# Shaping a nanobody against a Treponema SH3b domain-containing protein

A glutamate in a surface loop is the landmark of this site, a negative charge around which the starting nanobody (VHH) gathers both basic and aromatic side chains. It belongs to the target, an SH3b domain-containing protein from Treponema, of which the sequence here may be a single domain. Every structure and binding effect described below is computed, not measured.

Target sequence: MKYYIYITLLFFLSSFFLSCSKTKPISLELKNPDCMNPDIQWALINEPFVAYRSEGDFDSNITAHGRLGDVERIIGVLRTKDLVWYRFSKGWLDASSILVYDTELKAQTGSKYLLEKK

Starting nanobody: QVQLQESGGGLVQAGGSLRLSCAASGRTIRHYLMGWFRQAPGKEREFVAAISSSGRSTKYVDSVKGRFTISRDNSKNTVYLEMNSLKPEDTAVYYCGATKAPDPYVPDAEFFGYWGQGTQVTVSS

In silico complex, binder last:
């Protein structure tokens, strides 16, 4: 009885994570679209100016602004047919606007390099 | 990094037409908002037109509405400005720009991170 309850809860939670976003698969599932990333990753903004969006869509509302060299933690991913979008606390950015790093230190080091080349 | 090169400028009589091209290289412009600006001697660079990355949204300065059409062909990595019913007041160097900045800031040249070298348009009376 206890194991069946835990198995059911784990399965339900796994399905819930799989439905967190509108994207196809994140690293944890073939059909999980999205908003959970099993490893913490960091984005470095690699565009002079960007607009964070309320959804993974260029036509959605603007929620924040960003500039070259900004470093932000990635908290989700959405894959559309054309593009990958990354979620941040500030909103969403498309993959072509950022470089992805596996540690904050690497992203900050990359930021120094980008800003010095300018 | 995006490199932009304008072409298609020249001398034309008032009422005439020109089509400017902005060829991009280095990166695809598919994810950029593209704009045209112009600068007459002794004046600040003025917004002319912009087109969203999807091509579904366009914006024009009032003085060119109905006469100018911005378009894009992402397969050729190129943006166009079709200019009809040209006036002497349209005489300027025309610049192509690219940005991912928010739409409310698009008319402001300071929010474009990439620029071409410009092409001269001269409209004689």

Numbering runs sequentially along each chain rather than by an antibody scheme. The glutamate is target E47, met by binder R27 and Y32 from CDR1 and K100 and Y114 from CDR3. Nearby, CDR3 lies along a target strand that includes F49, V50 and A51, while CDR2 reaches target D59. Each design is made from, and compared with, the best one so far, called the parent sequence.

## The CDR3 turn and the CDR1 edge

In CDR3, binder P102 rests against target A51, I62 and H65. What does P102G do?

The result is a large predicted gain, and this design becomes the parent sequence. The backbone of G102 hydrogen-bonds to target R53. Binder S54 gains a hydrogen bond to target D59, while binder A101 and F111 settle against target V50 and H65, respectively. Replacing the rigid proline ring with glycine probably lets the loop fit the strand more closely.

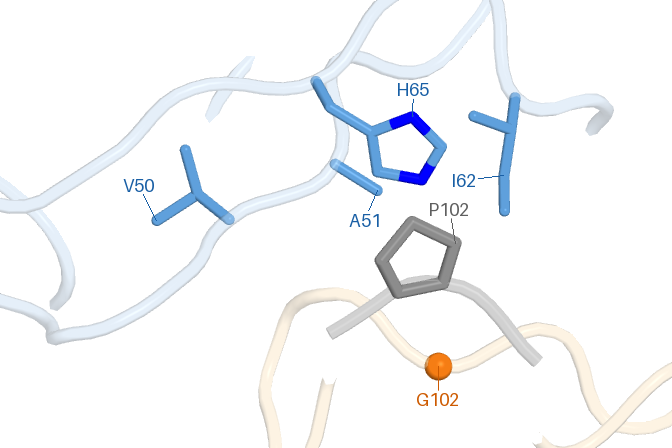
P102G near target V50, A51, I62 and H65, with the old side chain in gray, the new one in orange and target residues in blue. In every panel, a dashed line is a polar contact in that particular model; a bond that most other predictions lack is treated as absent in the text.

Binder H31, in CDR1, lies against the hydrophobic target residues F58 and L83. How does H31Y compare?

It scores level with the parent sequence and is not kept. Tyrosine touches the same residues and hydrogen-bonds to the backbone of target D82, but binder F111 loses contact with target H65. Either ring seems adequate for this patch.

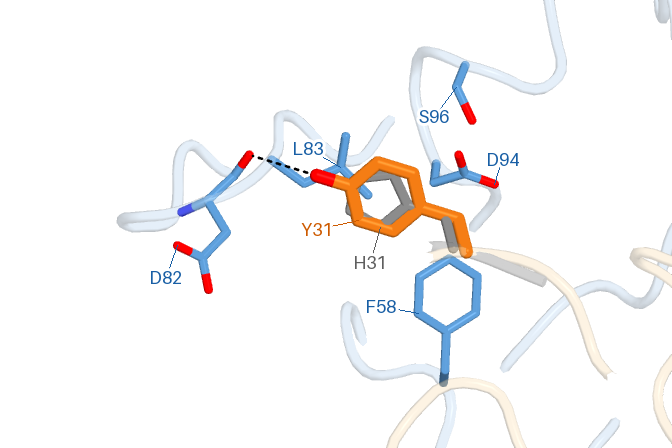
H31Y with target F58, D82, L83, D94 and S96.

Binder R27 forms a salt bridge with target E47 and a hydrogen bond to the backbone of target S96. What follows from R27S?

Predicted binding is essentially unchanged, and arginine stays. The short serine makes no lasting contact with the target. The arginine's bonds may be worth little because water competes for them, or because other binder residues already satisfy E47.

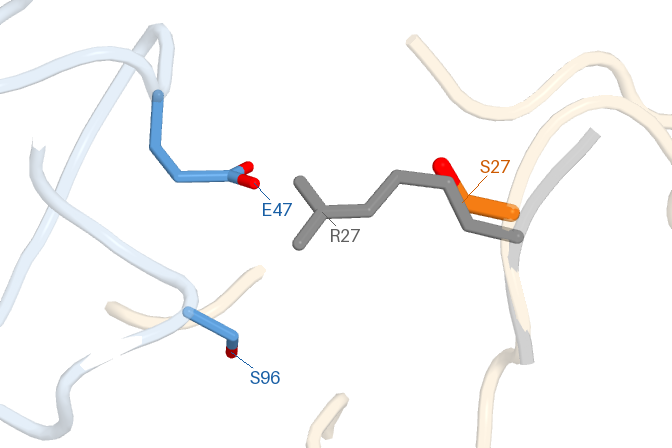
R27S with target E47 and S96.

## CDR3 along the target strand

Binder G102 meets target R53 through its backbone. What happens when G102D places a negative charge beside that arginine?

The substitution is expected to hurt, so glycine remains. D102 does form a salt bridge with R53 and touches target I62, but the backbone hydrogen bond disappears. Binder A101 also leaves target F49 and V50, and binder R30 loses its salt bridge with target D82. Accommodating a side chain here may cost more than the charge pair returns.

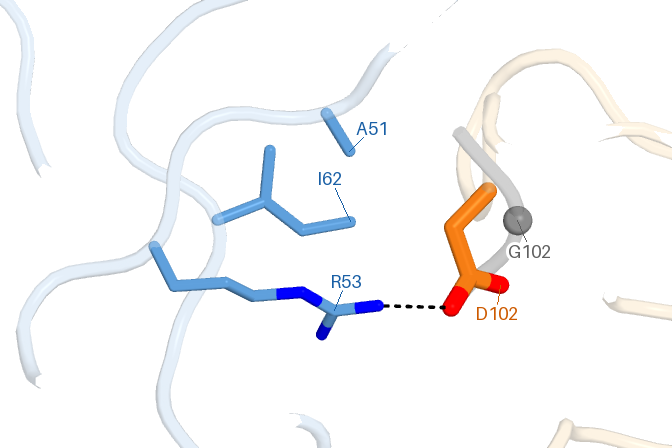
G102D with target A51, R53 and I62.

The methyl group of binder A101 sits against target F49 and V50. How does the bulkier A101V fare?

It scores far below the parent sequence and is dropped. Valine keeps those contacts and reaches target H65, yet the hydrogen bond between the backbones of binder K100 and target A51 is lost, as is the one from binder S54 to target D59. The extra bulk probably wedges the loop away from the strand.

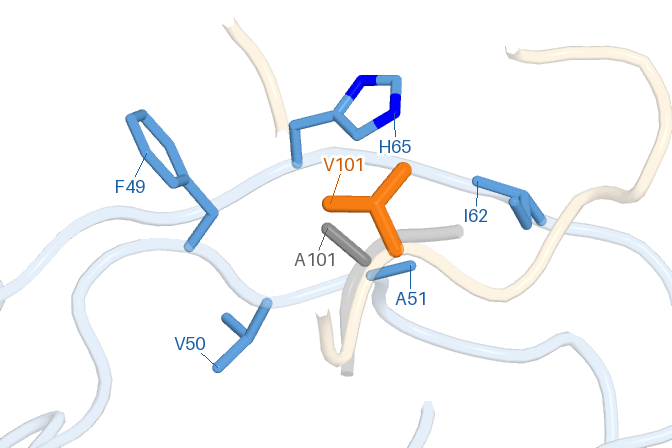
A101V with target F49, V50, A51, I62 and H65.

## Around the target glutamate

Binder Y32 both leans on target E47 and hydrogen-bonds to it. What comes of offering E47 a positive charge through Y32R?

By the model, this design is far less likely to bind, and it is set aside. It cannot be placed reliably on the target, so its contacts are unknown. A flexible arginine presumably cannot reproduce the flat surface and well-positioned hydroxyl of tyrosine, however suitable its charge looks.

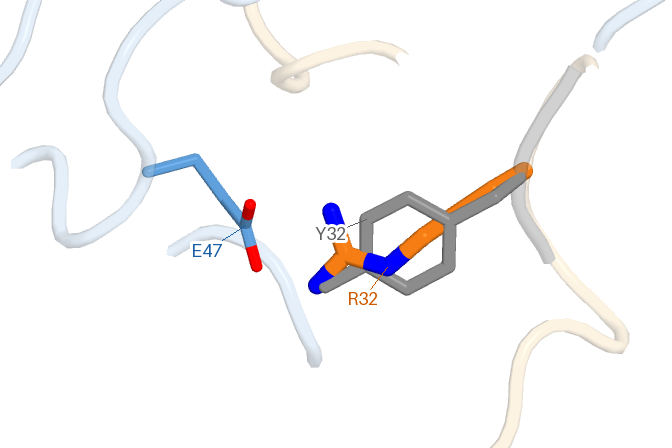
Y32R near target E47, with the variant laid onto the earlier design's pose.

With binder Y32 still bonded to target E47, and binder R56 in CDR2 paired with target D59, what is the effect of Y32I together with R56G?

The pair brings a large predicted loss and is not kept. No dependable arrangement of the complex emerges. Isoleucine has no hydroxyl and glycine cannot make the salt bridge, but their separate costs cannot be read from this design.

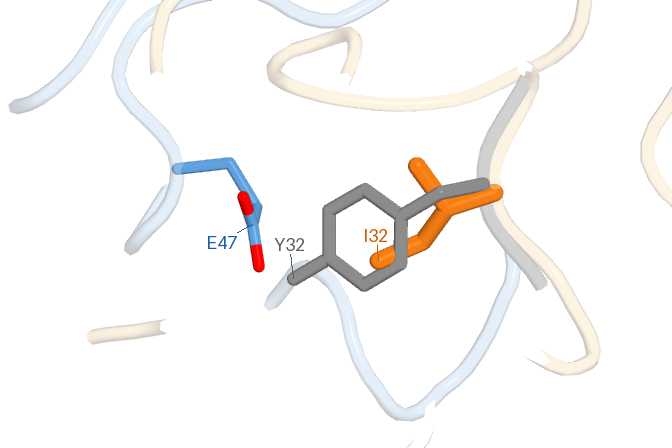
Y32I near target E47, with the variant laid onto the earlier design's pose.

## The outer parts of CDR3

Binder F112 only grazes target F49. Does F112M make a difference?

The two designs score about alike, so phenylalanine stays. Methionine is just as marginal at F49. Binder A101 loses contact with target F49 and V50, and binder F111 with target H65, without an evident penalty. Position 112 appears to tolerate either hydrophobic side chain.

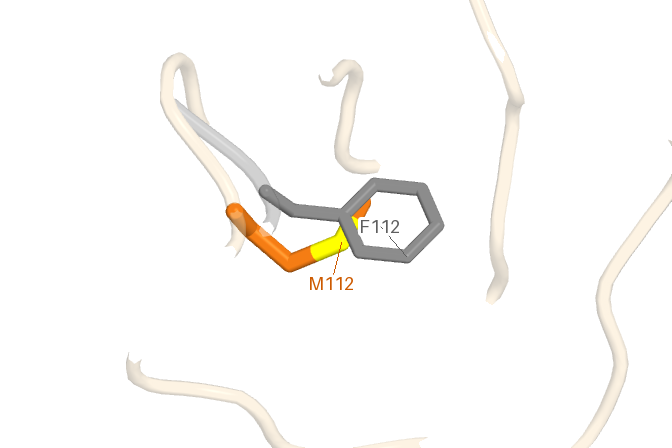
F112M, with no target residue close enough to be drawn.

Binder V106 has no persistent contact with the target. What should we expect from V106N?

This substitution is expected to help, and it joins the parent sequence. Asparagine also stays clear of the target, and the backbone bond between binder K100 and target A51 is lost, so the contacts do not explain the gain. A polar residue may simply suit the loop's shape or its exposure to water.

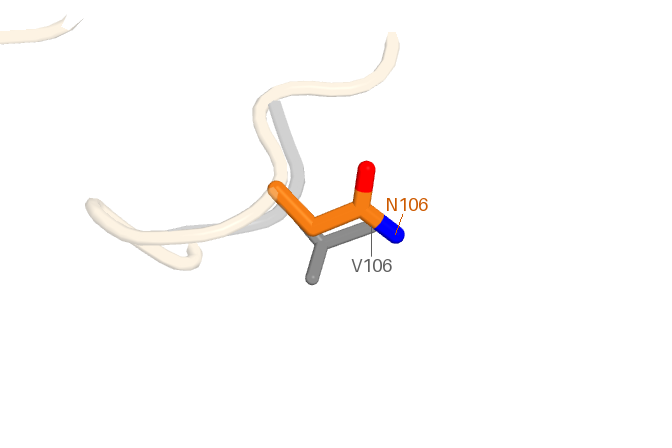
V106N, with no target residue close enough to be drawn.

Nearby, binder P104 also stands apart from the target. How does P104I turn out?

The model sees neither a clear gain nor a clear loss, and proline is retained. Isoleucine finds no regular partner on the target, which suggests that the interface depends little on this side chain.

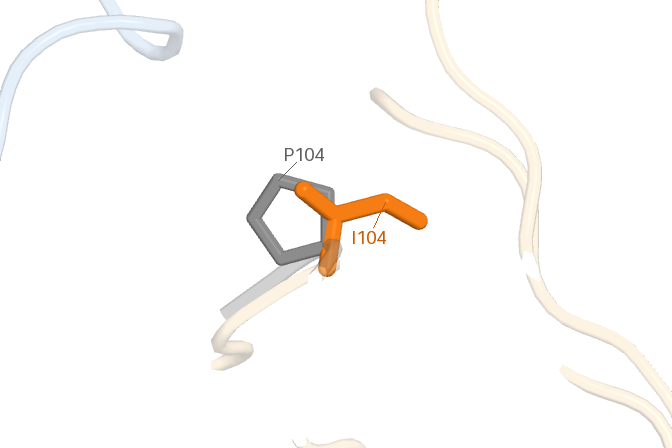
P104I, with no target residue close enough to be drawn.

## Aromatic contacts and the CDR3 backbone

Binder Y32 engages target E47, and binder F111 rests on target H65. What do Y32K and F111W do together?

They score far below the parent sequence, and neither is carried forward. The model finds no trustworthy placement for the nanobody. Since Y32R alone has a similar effect, losing the tyrosine could be enough to explain this, leaving the effect of tryptophan unknown.

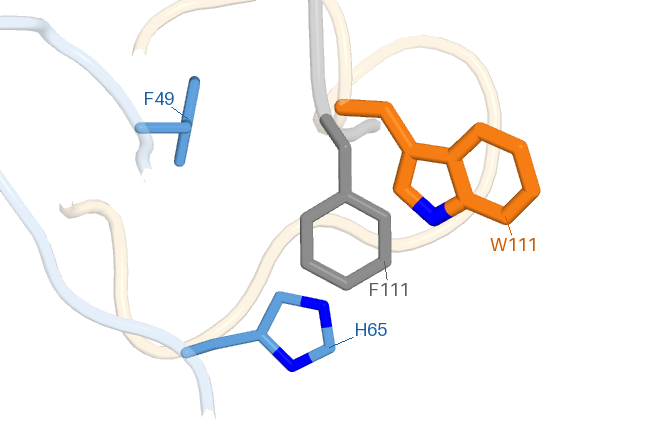
F111W near target F49 and H65, with the variant laid onto the earlier design's pose.

Binder H31 still covers target F58 and L83. How does H31Y behave now that the parent sequence carries N106?

Predicted binding again holds steady, and histidine stays. Tyrosine covers the same patch, this time without the bond to target D82, while binder R56 gains a salt bridge with target D57. The packing that both rings provide probably matters more than these shifting polar contacts.

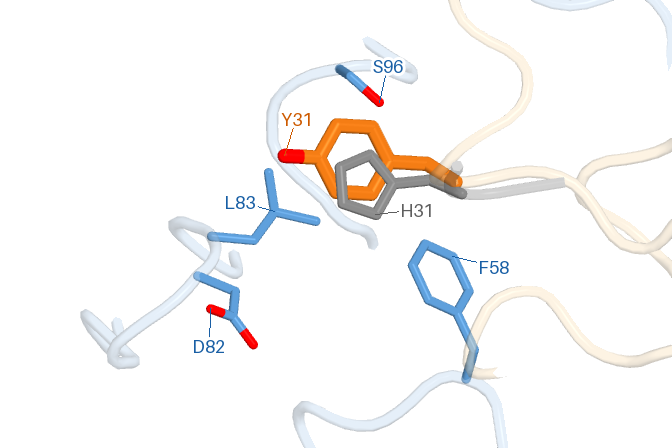
H31Y with target F58, D82, L83 and S96.

Binder G102 likewise keeps its backbone bond to target R53. What does G102D do in this background?

It gives a predicted loss and is discarded. Aspartate now only brushes target R53 and I62, and the backbone of binder K100 loses its own hydrogen bond to R53. With or without a salt bridge, aspartate seems to disturb a close backbone approach that glycine allows.

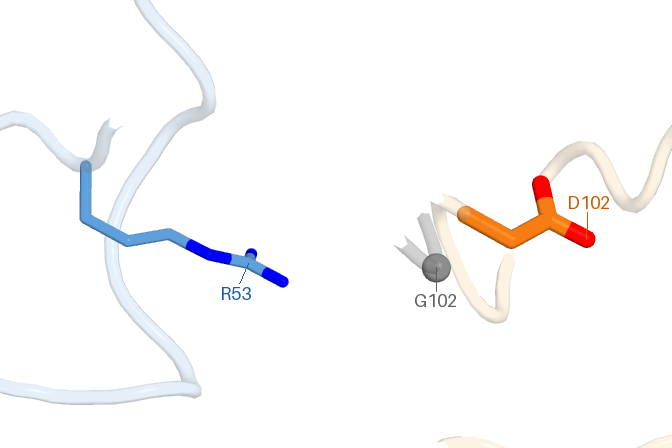
G102D with target R53.

The ring of binder F111 lies against target H65. What is the effect of removing it with F111G?

The design is less likely to bind, by the model, so phenylalanine remains. Glycine gives up H65 and only skims target F49. The ring probably supplies useful packing, and it may also steady the base of CDR3.

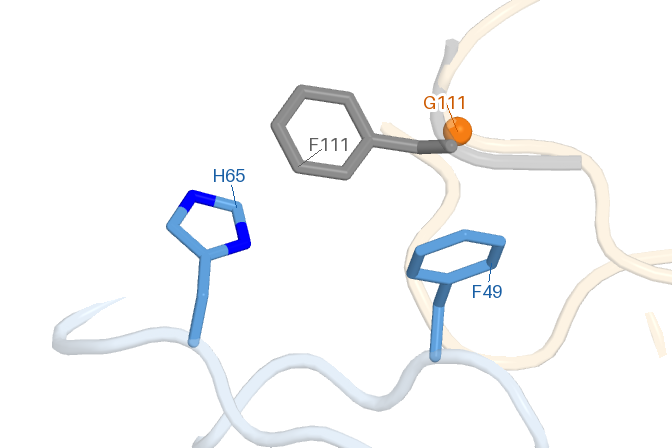
F111G with target F49 and H65.

Binder D103 touches target I62, while binder Y114 hydrogen-bonds to target E47 and rests on target P48. How do D103P and Y114E fare as a pair?

Together they are expected to hurt greatly, and both are dropped. The modelled complex is too uncertain to show contacts. Glutamate would put a negative charge beside target E47, and proline would restrict the backbone next to binder G102. Either or both could be responsible.

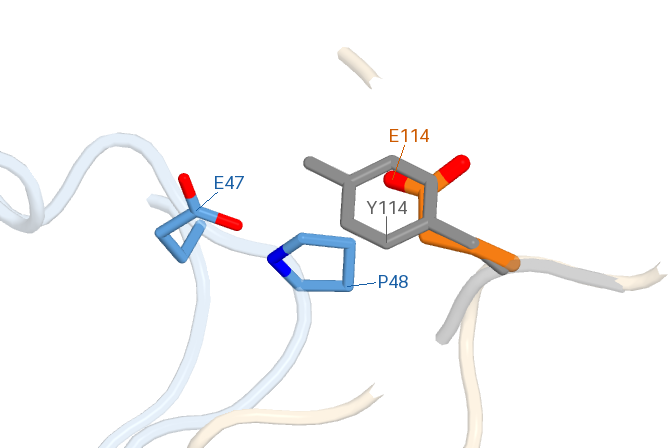
Y114E near target E47 and P48, with the variant laid onto the earlier design's pose.

## Within and beside the contacting loops

Neither binder L33 in CDR1 nor binder A109 in CDR3 keeps contact with the target. What happens with L33F and A109G combined?

This design scores above the parent sequence and replaces it. Neither new residue settles on the target, and binder K100 loses a hydrogen bond to target S97, so the contacts offer no explanation. Changes in how the loops support themselves are plausible, but neither substitution can be credited alone.

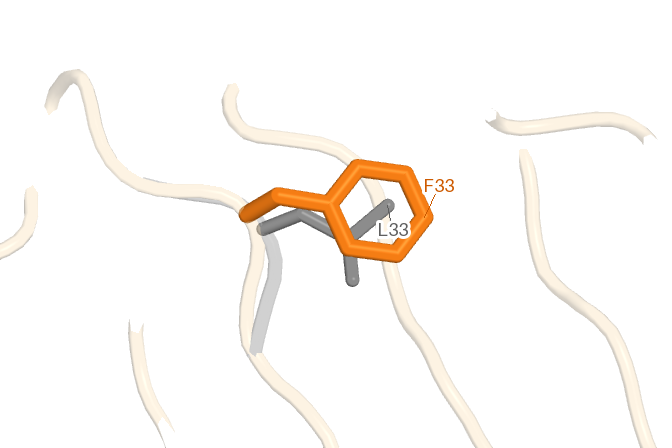
L33F, with no target residue close enough to be drawn.

Binder A101 now nestles against target F49, V50 and A51. What does the long, flexible side chain of A101M do there?

A large predicted loss follows, and alanine stays. Methionine keeps those contacts and extends to target H65, but binder K100 loses its backbone bond to target R53 and its contact with target F58. As with valine, added bulk seems to displace the neighboring lysine's backbone.

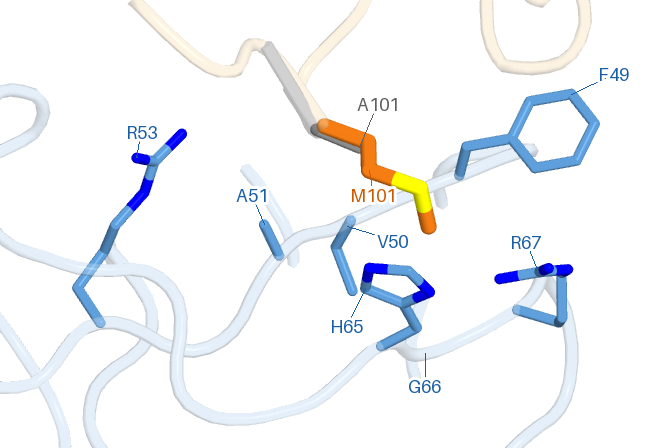
A101M with target F49, V50, A51, R53 and H65.

Binder K100 runs past target E47, V50 and F58, forms a salt bridge with target D94, and hydrogen-bonds to target S96 and, through its backbone, R53. How does K100N compare?

Asparagine is expected to hurt and is not adopted. It keeps the contacts with E47, V50 and R53, but offers D94 only a hydrogen bond and misses F58 and S96. Binder R30 loses its salt bridge with target D82, although binder H31 gains contact with target S96 and binder R56 pairs with target D57. Lysine's reach and charge probably both matter in this acidic spot.

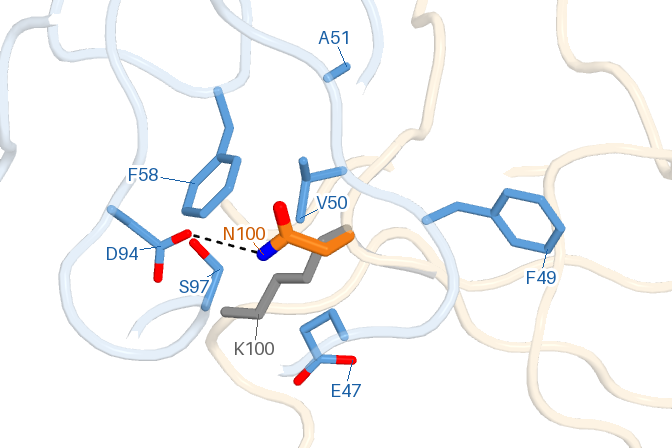
K100N with target E47, V50, F58 and D94 among the surrounding residues.

## The complex as a whole

The best design overall carries L33F, P102G, V106N and A109G. It scores far above the starting nanobody, and its interface is predicted with confidence.

Final nanobody: QVQLQESGGGLVQAGGSLRLSCAASGRTIRHYFMGWFRQAPGKEREFVAAISSSGRSTKYVDSVKGRFTISRDNSKNTVYLEMNSLKPEDTAVYYCGATKAGDPYNPDGEFFGYWGQGTQVTVSS

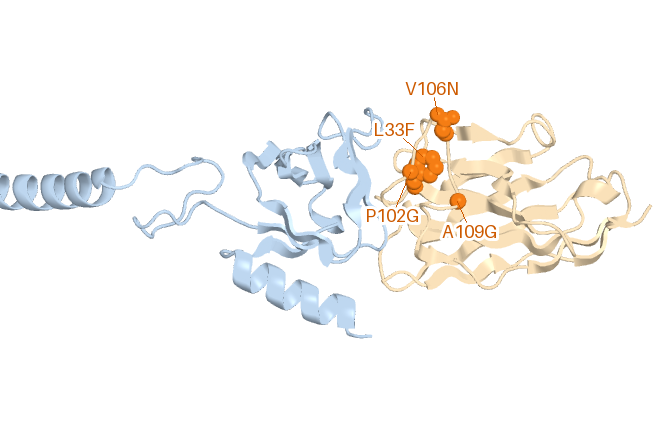
The whole final complex, with the target in pale blue, the binder in pale orange and side chains that differ from the start as orange spheres.

## What this target wants

The predictions favor a binder whose CDR3 lies close along the target strand. That calls for a long, positive K100 reaching target D94, a small A101 against target F49, V50 and A51, and G102 with its backbone bonded to target R53. Aromatic side chains flank this stretch: binder Y32 at target E47 and binder F111 at target H65. Binder Y114 at target E47 and P48, and binder R56 at target D59, also look worth keeping, though each is changed only in combination.

The model is more tolerant elsewhere, accepting histidine or tyrosine at binder position 31 and the substitutions tried at 27, 104 and 112. Away from the contacts, it prefers N106 and the pairing of F33 with G109, for reasons that remain unclear.

The predictions argue against extra bulk at binder position 101, proline or aspartate at 102, asparagine at 100, glycine at 111 and replacing the tyrosine at 32. On this target, a new salt bridge or a wider hydrophobic contact is not expected to pay if it spoils the fit of the CDR3 backbone.